Q: The target is the TrbM protein, with this sequence: MHITGSIAALLLSTLAAPALAANMATCLLDKLPGTQNDVAAQAVFQVCSAEHPGGIQAVPQGDGRGMLGFKSGPECTAKKAGDTRSTAAAQIIGSACIRLYDEPNFFDKFHR

The starting design is a 91-residue minibinder: FEAKYFNILMGGDSSDAKDMIDDLKDFFKKNGKGDEAKEFFDELENSPYGKQPFQVYNYAQDLKSYLPDIDEDDFEDFLEDFFDRKLAENQ

Backbone model:
Amino acid sequence: MHITGSIAALLLSTLAAPALAANMATCLLDKLPGTQNDVAAQAVFQVCSAEHPGGIQAVPQGDGRGMLGFKSGPECTAKKAGDTRSTAAAQIIGSACIRLYDEPNFFDKFHR
Amino acid sequence: FEAKYFNILMGGDSSDAKDMIDDLKDFFKKNGKGDEAKEFFDELENSPYGKQPFQVYNYAQDLKSYLPDIDEDDFEDFLEDFFDRKLAENQ
């Protein structure tokens, strides 16, 4: 029955990683909601930074937009930050939401 | 870097963000990119994205990535000096 082990290993390796936290911003939005203090928020930030060493800068602006995503950074923030009691967590959530769901044109005027 | 300066990056207010923008404009001007930086940071400052130090930090890194002629070590030294001064203010 050794043939079944090879097939299972292939299936496990290809499907698990990208669904949970694709980048720094998605990691933060998964883990920060509901945090109760800035110490917890800092710990979450450090965990996500270790998992995504490129940080927020590595996340393409607007990368989360789509049919199922939030329509704006403020909509995302209202949904994700409502349950936290940490000011730091709320600010980090806002930053991640802006990165994923807003598309400011700051750089367009340099290249248009 | 972000772990060391977490409290000012995440806990800082719009006054801290404004100070950061002003000092960034000066840094890029001294490095020969004053016109580019002034236009960029004026727009950032007038937007909701320029009111929080972490946002200013992230967009400043984006701008730096478009301006490879500016020395990365000089940019990091500038940021460290700015954040060290802000931490000293909180003492």

How does it sit on the target?

A: Every structure and outcome here is computed, with no measured affinity behind any verdict. In the binder's helix 1, F6 and M10 lie against target F45 and I92. Binder F40 and L44 in helix 3, with Y49 in the following loop, gather around target F106. Helix 4 runs past target I56, Q57, S95, R99 and F107.

Q: The first design makes the binder substitutions E43K and D62E. E43 touches target F106 and forms a salt bridge with K109, while D62 pairs with target R99 and touches F107. Is binding impaired?

A: Not at all; it's predicted to be enhanced, so this becomes the parent, the best design so far and the base for further substitutions. K43 keeps target F106 but loses K109, E62 keeps both partners, and binder F1 replaces E2 against target F45. The longer glutamate may reach R99 more comfortably, though either substitution could be responsible.

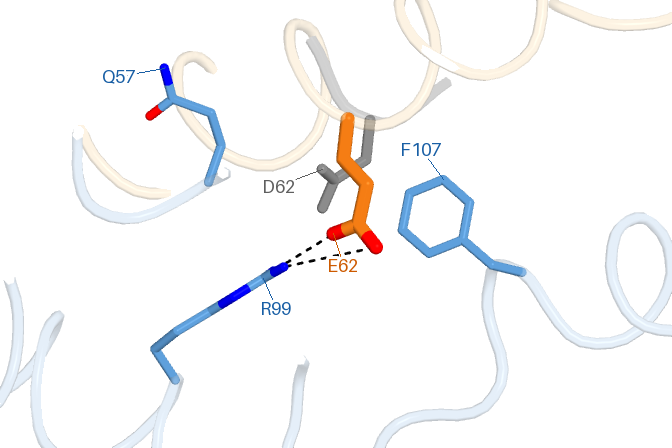
D62E beside target Q57, R99 and F107, with the old side chain gray, the new one orange and target residues blue. In every panel, a dashed line is a polar contact in that particular model; the text counts only contacts that most of the models share.

Q: Binder F6 nestles among target Q42, F45, A88 and I92. L63 touches target F110, and Y66 meets target F107, F110 and H111. Do F6D, L63V and Y66D make the binder stickier?

A: No, it's predicted to be far less sticky, and the parent stays. The design has no reliable placement on the target. Putting carboxylates where two rings covered largely hydrophobic surfaces is probably costly.

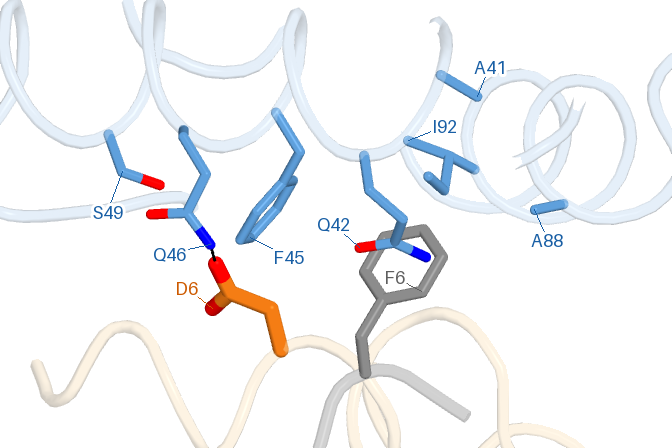
F6D among target Q42, F45, A88 and I92.

Q: Binder Y59 hydrogen-bonds to target Q61 and rests on F106 and F107. The binder's own Q61 hydrogen-bonds to target Q57. True or false: Y59S with Q61Y would boost affinity.

A: False; predicted affinity falls sharply, and both are dropped. No dependable complex emerges. Serine is probably too small to replace the ring, although the new tyrosine could also interfere.

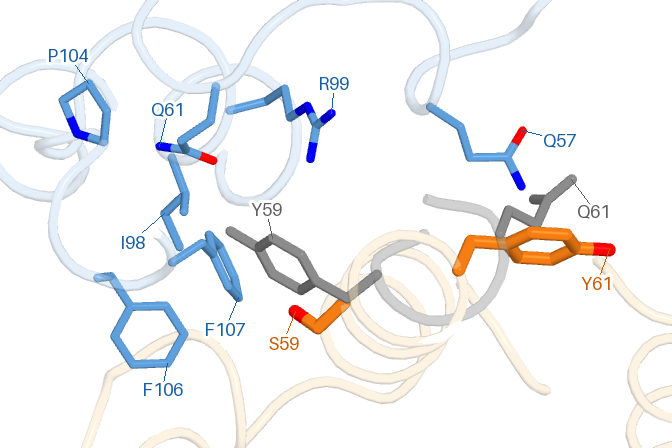
Y59S and Q61Y with target Q57, Q61, F106 and F107.

Q: In helix 4, Q61L replaces that hydrogen-bond partner of target Q57, and L63S replaces the leucine on target F110. Is this design an improvement?

A: No, it's a predicted regression, so the parent stands. L61 still touches target Q57 without the hydrogen bond, and S63 has no lasting contact. Binder F40 also loses target F106 and picks up F110. The missing bond or the loss of leucine's hydrophobic bulk could explain the decline.

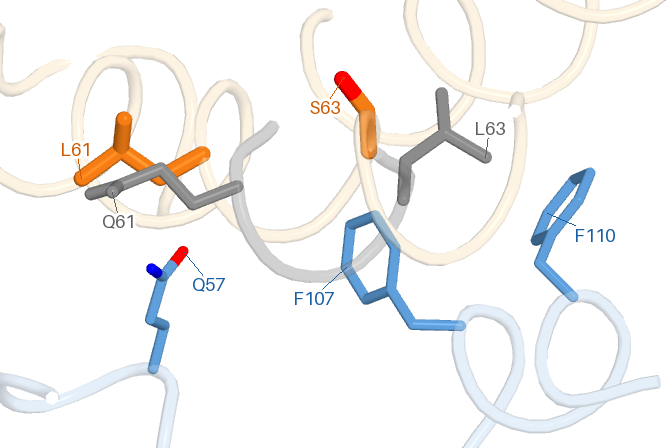
Q61L and L63S near target Q57, F107 and F110.

Q: Binder Q55 hydrogen-bonds to target S95, and E62 pairs with target R99. Describe how a design with Q55L and E62T binds compared with the parent.

A: It's expected to bind more weakly and isn't kept. L55 lies against target S95 and I98 with no hydrogen bond. T62 keeps target F107 but offers R99 only a hydrogen bond, and binder Y66 loses its bond to target H111. Weaker polar pairing is a plausible cause.

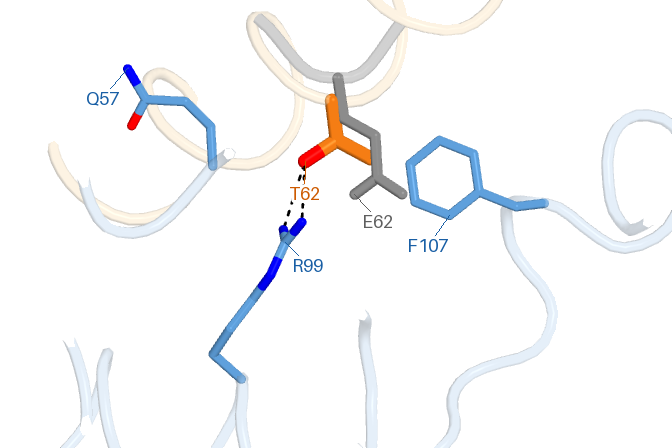
E62T beside target Q57, R99 and F107.

Q: Binder E39 forms a salt bridge with target K109, Q52 grazes target Q91 and S95, and Q55 bonds to that serine. I'm worried E39D, Q52N and Q55L might wreck binding. Should I be?

A: No, predicted binding is about the same, and the parent is retained. D39 only brushes target F106 and K109, N52 hydrogen-bonds to target Q91, and L55 again reaches target I98. Gains may offset losses. Since L55 is tolerated here, E62T looks the likelier problem in the previous design.

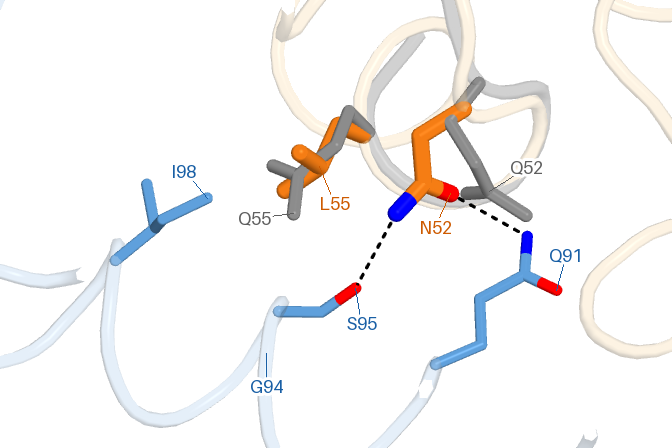
Q55L and Q52N with target Q91, S95 and I98.

Q: Binder N58 touches target I56, next to Y59 on target Q61, F106 and F107. Is binding impaired by N58L with Y59S?

A: Yes, it's predicted to be severely impaired, so neither is kept. The binder's position becomes uncertain. Both designs containing Y59S fare very badly, which suggests the ring matters, though neither isolates it.

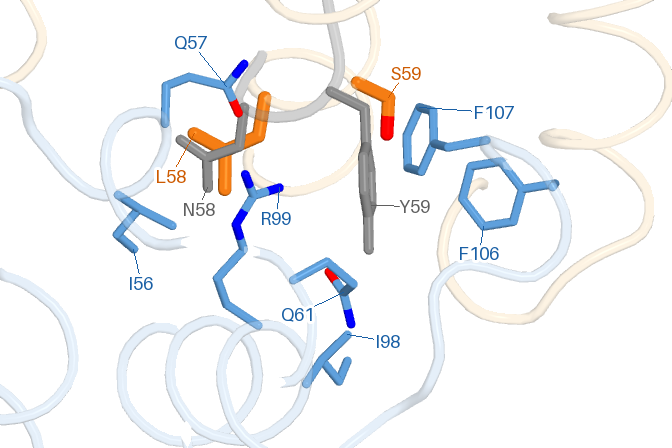
Y59S and N58L near target I56, Q61, F106 and F107.

Q: Binder F40 sits against target F106 and F107, and E62 meets target R99 and F107. Do F40H and E62P make the binder stickier?

A: No, much less sticky by prediction, and the parent stays. There's no trustworthy bound arrangement to inspect. Histidine is more polar than phenylalanine, while proline removes the charge and may distort helix 4, so either could hurt.

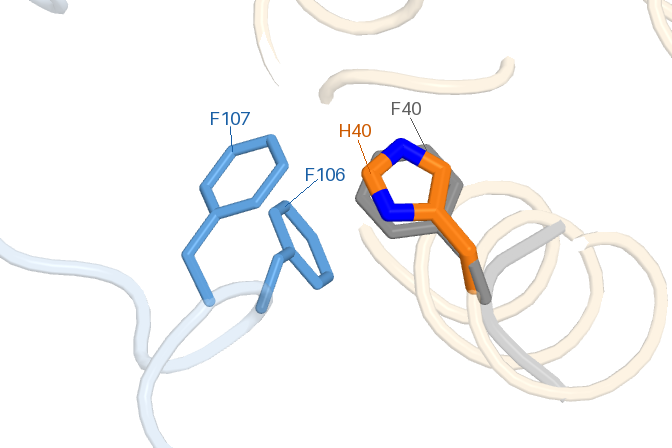
F40H, overlaid on the parent's pose, with target F106 and F107.

Q: Binder F1, at the chain's tip, touches target F45. Y66 lies on target F107 and F110 and hydrogen-bonds to H111. True or false: F1Y with Y66R would boost affinity.

A: False; computed affinity drops steeply, and the pair is discarded. The new contacts can't be assigned reliably. Charged arginine may cover the target's rings poorly, though the added hydroxyl at position 1 could contribute.

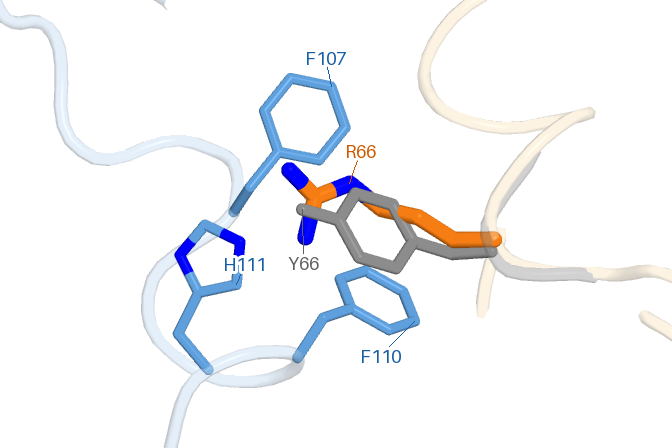
Y66R, overlaid on the parent's pose, with target F107, F110 and H111.

Q: Binder G11, in helix 1, has no consistent contact with the target. Does G11N represent an improvement?

A: Yes, a predicted improvement, and it becomes the parent. N11 hydrogen-bonds to target D38 and T87 and touches A88. As the only substitution, it earns the credit. Its amide probably helps by reaching polar partners beside the hydrophobic patch, where glycine has no side chain to offer.

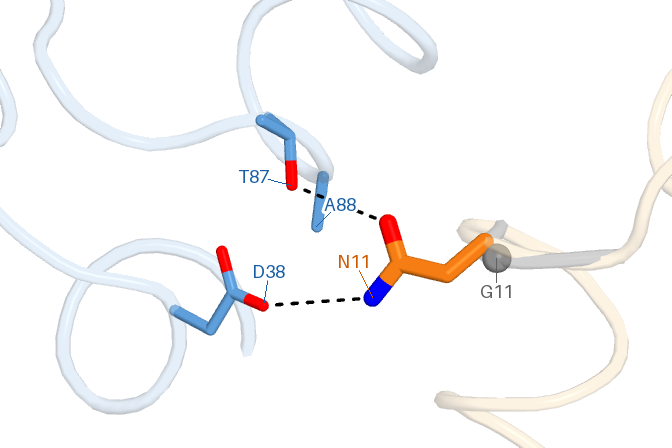
G11N with target D38, T87 and A88.

Q: Binder E39 pairs with target K109, and K43 touches target F106. Y49 rests on target I98, P104 and F106 and hydrogen-bonds to D102. How does a design with E39K, K43R and Y49Q compare with the new parent?

A: It's predicted to bind far more weakly and is set aside. No clear binding mode appears. Glutamine likely can't match tyrosine's broad contact, and K39 may repel target K109.

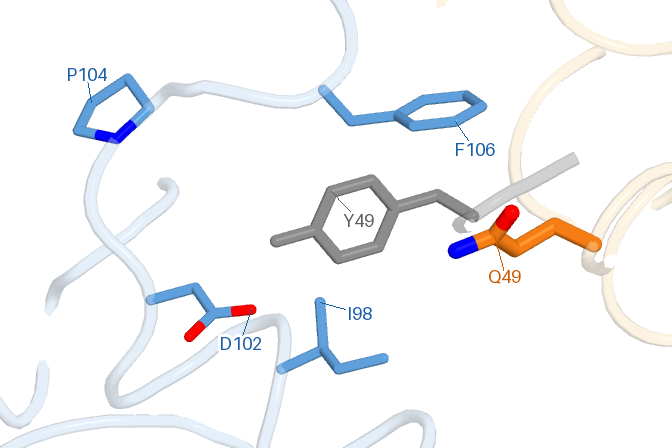
Y49Q among target I98, D102, P104 and F106.

Q: Binder F6 now contacts target A41, Q42, F45, A88 and I92. Q55 bonds to target S95, and E62 to target R99. Should I worry that F6L, Q55D and E62I might wreck binding?

A: Yes, binding is predicted to worsen greatly, and the parent stands. The complex is too uncertain to read. A smaller side chain at 6, a short acid at 55 and the lost charge at 62 could each contribute.

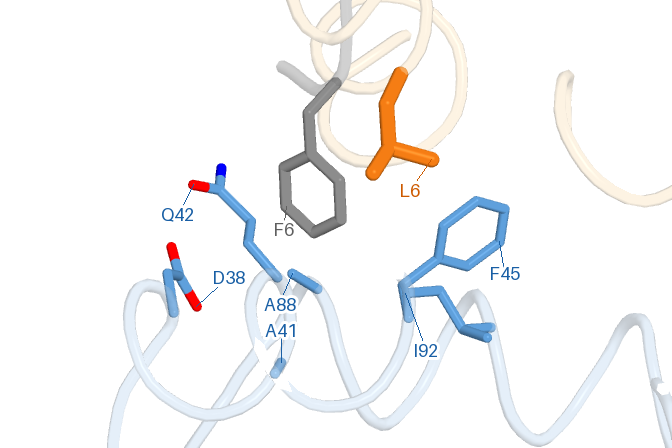
F6L among target A41, Q42, F45, A88 and I92.

Q: Binder Y49 and Y59 both touch target F106, and they hydrogen-bond to target D102 and Q61 respectively. Is binding impaired by Y49S with Y59R?

A: Yes, heavily impaired in the prediction, so neither carries forward. The binder finds no convincing placement. Removing both rings probably uncovers target F106, consistent with the other designs that replace either tyrosine.

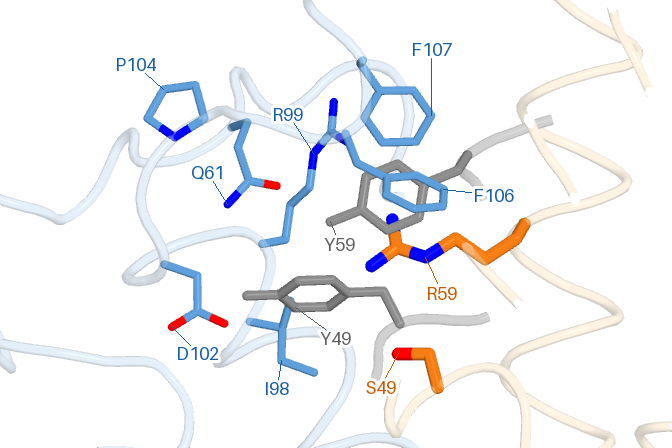
Y59R and Y49S with target Q61, R99, D102 and F106.

Q: The backbone of binder A3 hydrogen-bonds to target Q42. L63 touches target F110, and Y66 now meets target F107, F110 and R112. Do A3L, L63F and Y66F make the binder stickier?

A: No, it's modelled as less sticky, and the parent stays. L3 touches target Q46 but loses the backbone bond. F63 keeps target F110, while F66 meets target F110 and H111 but leaves F107. Those losses may outweigh any benefit of added hydrophobicity.

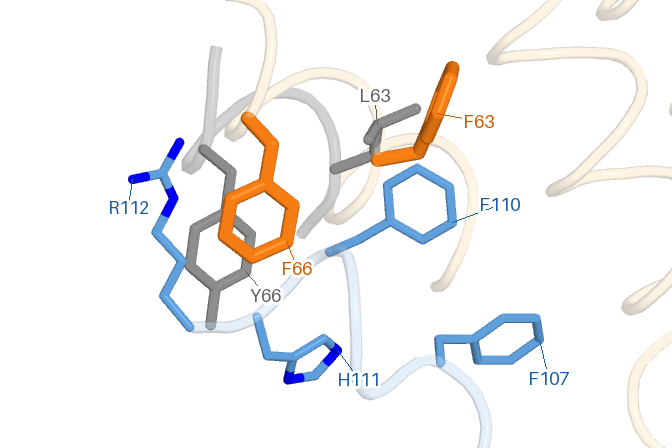
Y66F and L63F beside target F107, F110, H111 and R112.

Q: Binder N58 touches target I56, while E2 in the opening loop and E76 in helix 5 have no stable target contact. True or false: E2P, N58I and E76K would boost affinity.

A: True, predicted affinity goes up, and all three enter the parent. I58 contacts target I56, Q57 and R99, although binder Y49 slips off target P104. P2 and K76 don't engage the target. Isoleucine's broader nonpolar contact is the most visible explanation, but indirect effects of the other two remain possible.

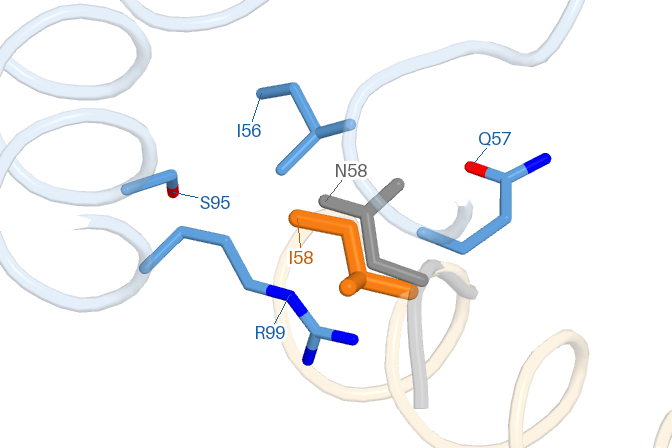
N58I with target I56, Q57, S95 and R99.

Q: Binder F1 rests on target F45, and P2 has no regular partner. Is a design with F1M and P2E an improvement?

A: Yes, it's predicted to improve and becomes the parent. M1 keeps target F45, and E2 stays free. Farther away, binder K43 bonds to the backbone of target N105, and E36 gains a backbone hydrogen bond with target K109. Binder E39 loses its salt bridge, and I58 leaves target R99. The local contacts don't explain the gain.

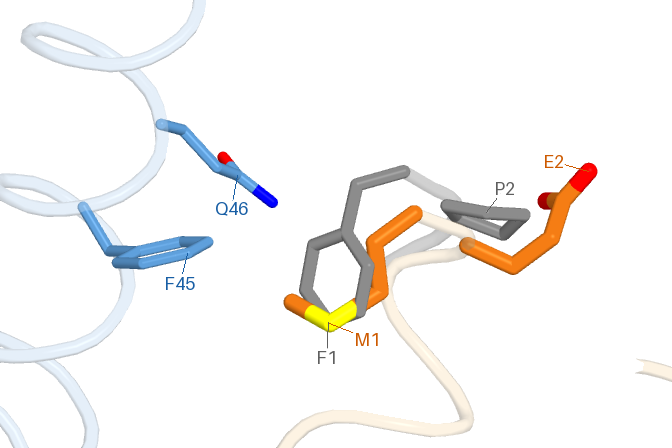
F1M and P2E near target F45 and Q46.

Q: Binder Q52 now hydrogen-bonds to target Q91, and I58 lies on target I56 and Q57. Describe how a design with Q52N and I58N compares with the parent.

A: It's expected to bind far more weakly and is dropped. N52 only skims target Q91, and N58 keeps just target I56, though binder Q61 regains a bond to target Q57. Q52N appears earlier in a design that holds level, so suspicion leans toward losing isoleucine, without clearing position 52.

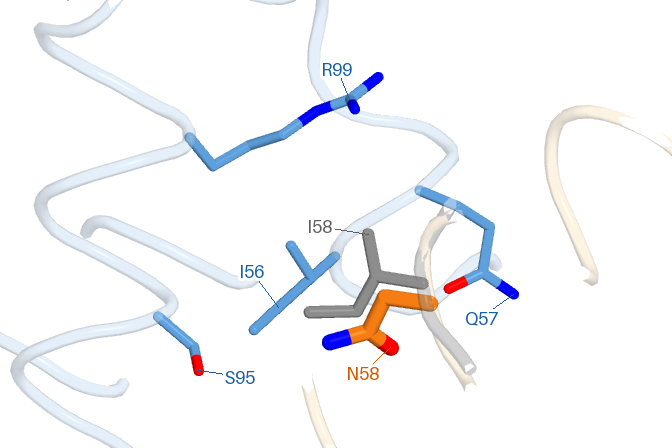
I58N with target I56, Q57, S95 and R99.

Q: Binder K43 touches target F106 and bonds to the backbone of N105. E62 pairs with target R99 and touches F107. I'm worried K43N and E62I might wreck binding. Should I be?

A: Yes, binding is predicted to be much worse, and the parent stays. N43 touches target F106 and F107 but loses N105. I62 meets target Q57 and R99 with no salt bridge, and contacts along binder helix 1 shift too. Every design lacking an acid at 62 fares worse, which suggests the charge matters, though each carries other substitutions.

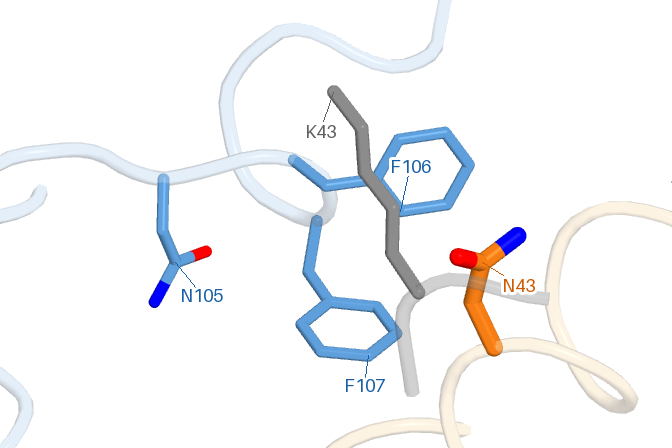
K43N beside target N105, F106 and F107.

Q: Which design is best overall?

A: The one carrying F1M, G11N, E43K, N58I, D62E and E76K, with position 2 back at glutamate. It's predicted to bind far better than the start, and its interface is modelled with confidence.

Its sequence is: MEAKYFNILMNGDSSDAKDMIDDLKDFFKKNGKGDEAKEFFDKLENSPYGKQPFQVYIYAQELKSYLPDIDEDDFKDFLEDFFDRKLAENQ

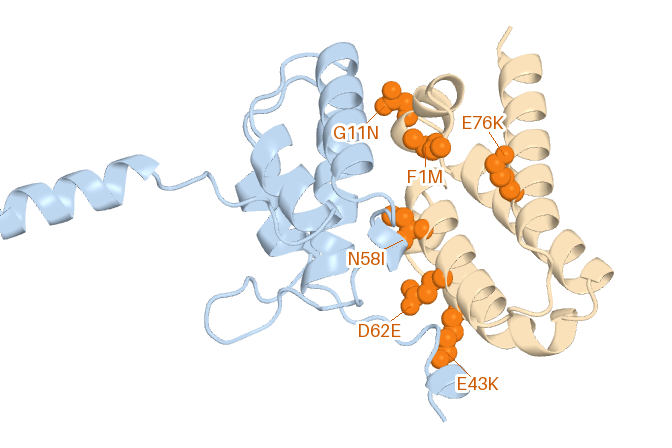
The whole final complex, with the target pale blue, the binder pale orange and side chains that differ from the start as orange spheres.

Q: What does this target want from a binder?

A: The predictions favor covering two hydrophobic areas. Target F45, A88 and I92 take binder F6 and M10, with M1 at the edge. Target F106, F107 and F110 take the binder's aromatic F40, Y49, Y59 and Y66, together with L63. Isoleucine at binder position 58 appears to suit target I56 and Q57.

They also favor well-placed polar partners: asparagine at 11 for target D38, glutamate at 62 for target R99, and lysine at 43 by target N105 and F106. Only the asparagine's benefit is isolated. Binder positions 39, 52 and 55 show some tolerance, at least in one combination.

The predictions argue against replacing the central rings with small or charged side chains, removing the acid at 62, or assuming that a more hydrophobic residue is worth an existing hydrogen bond.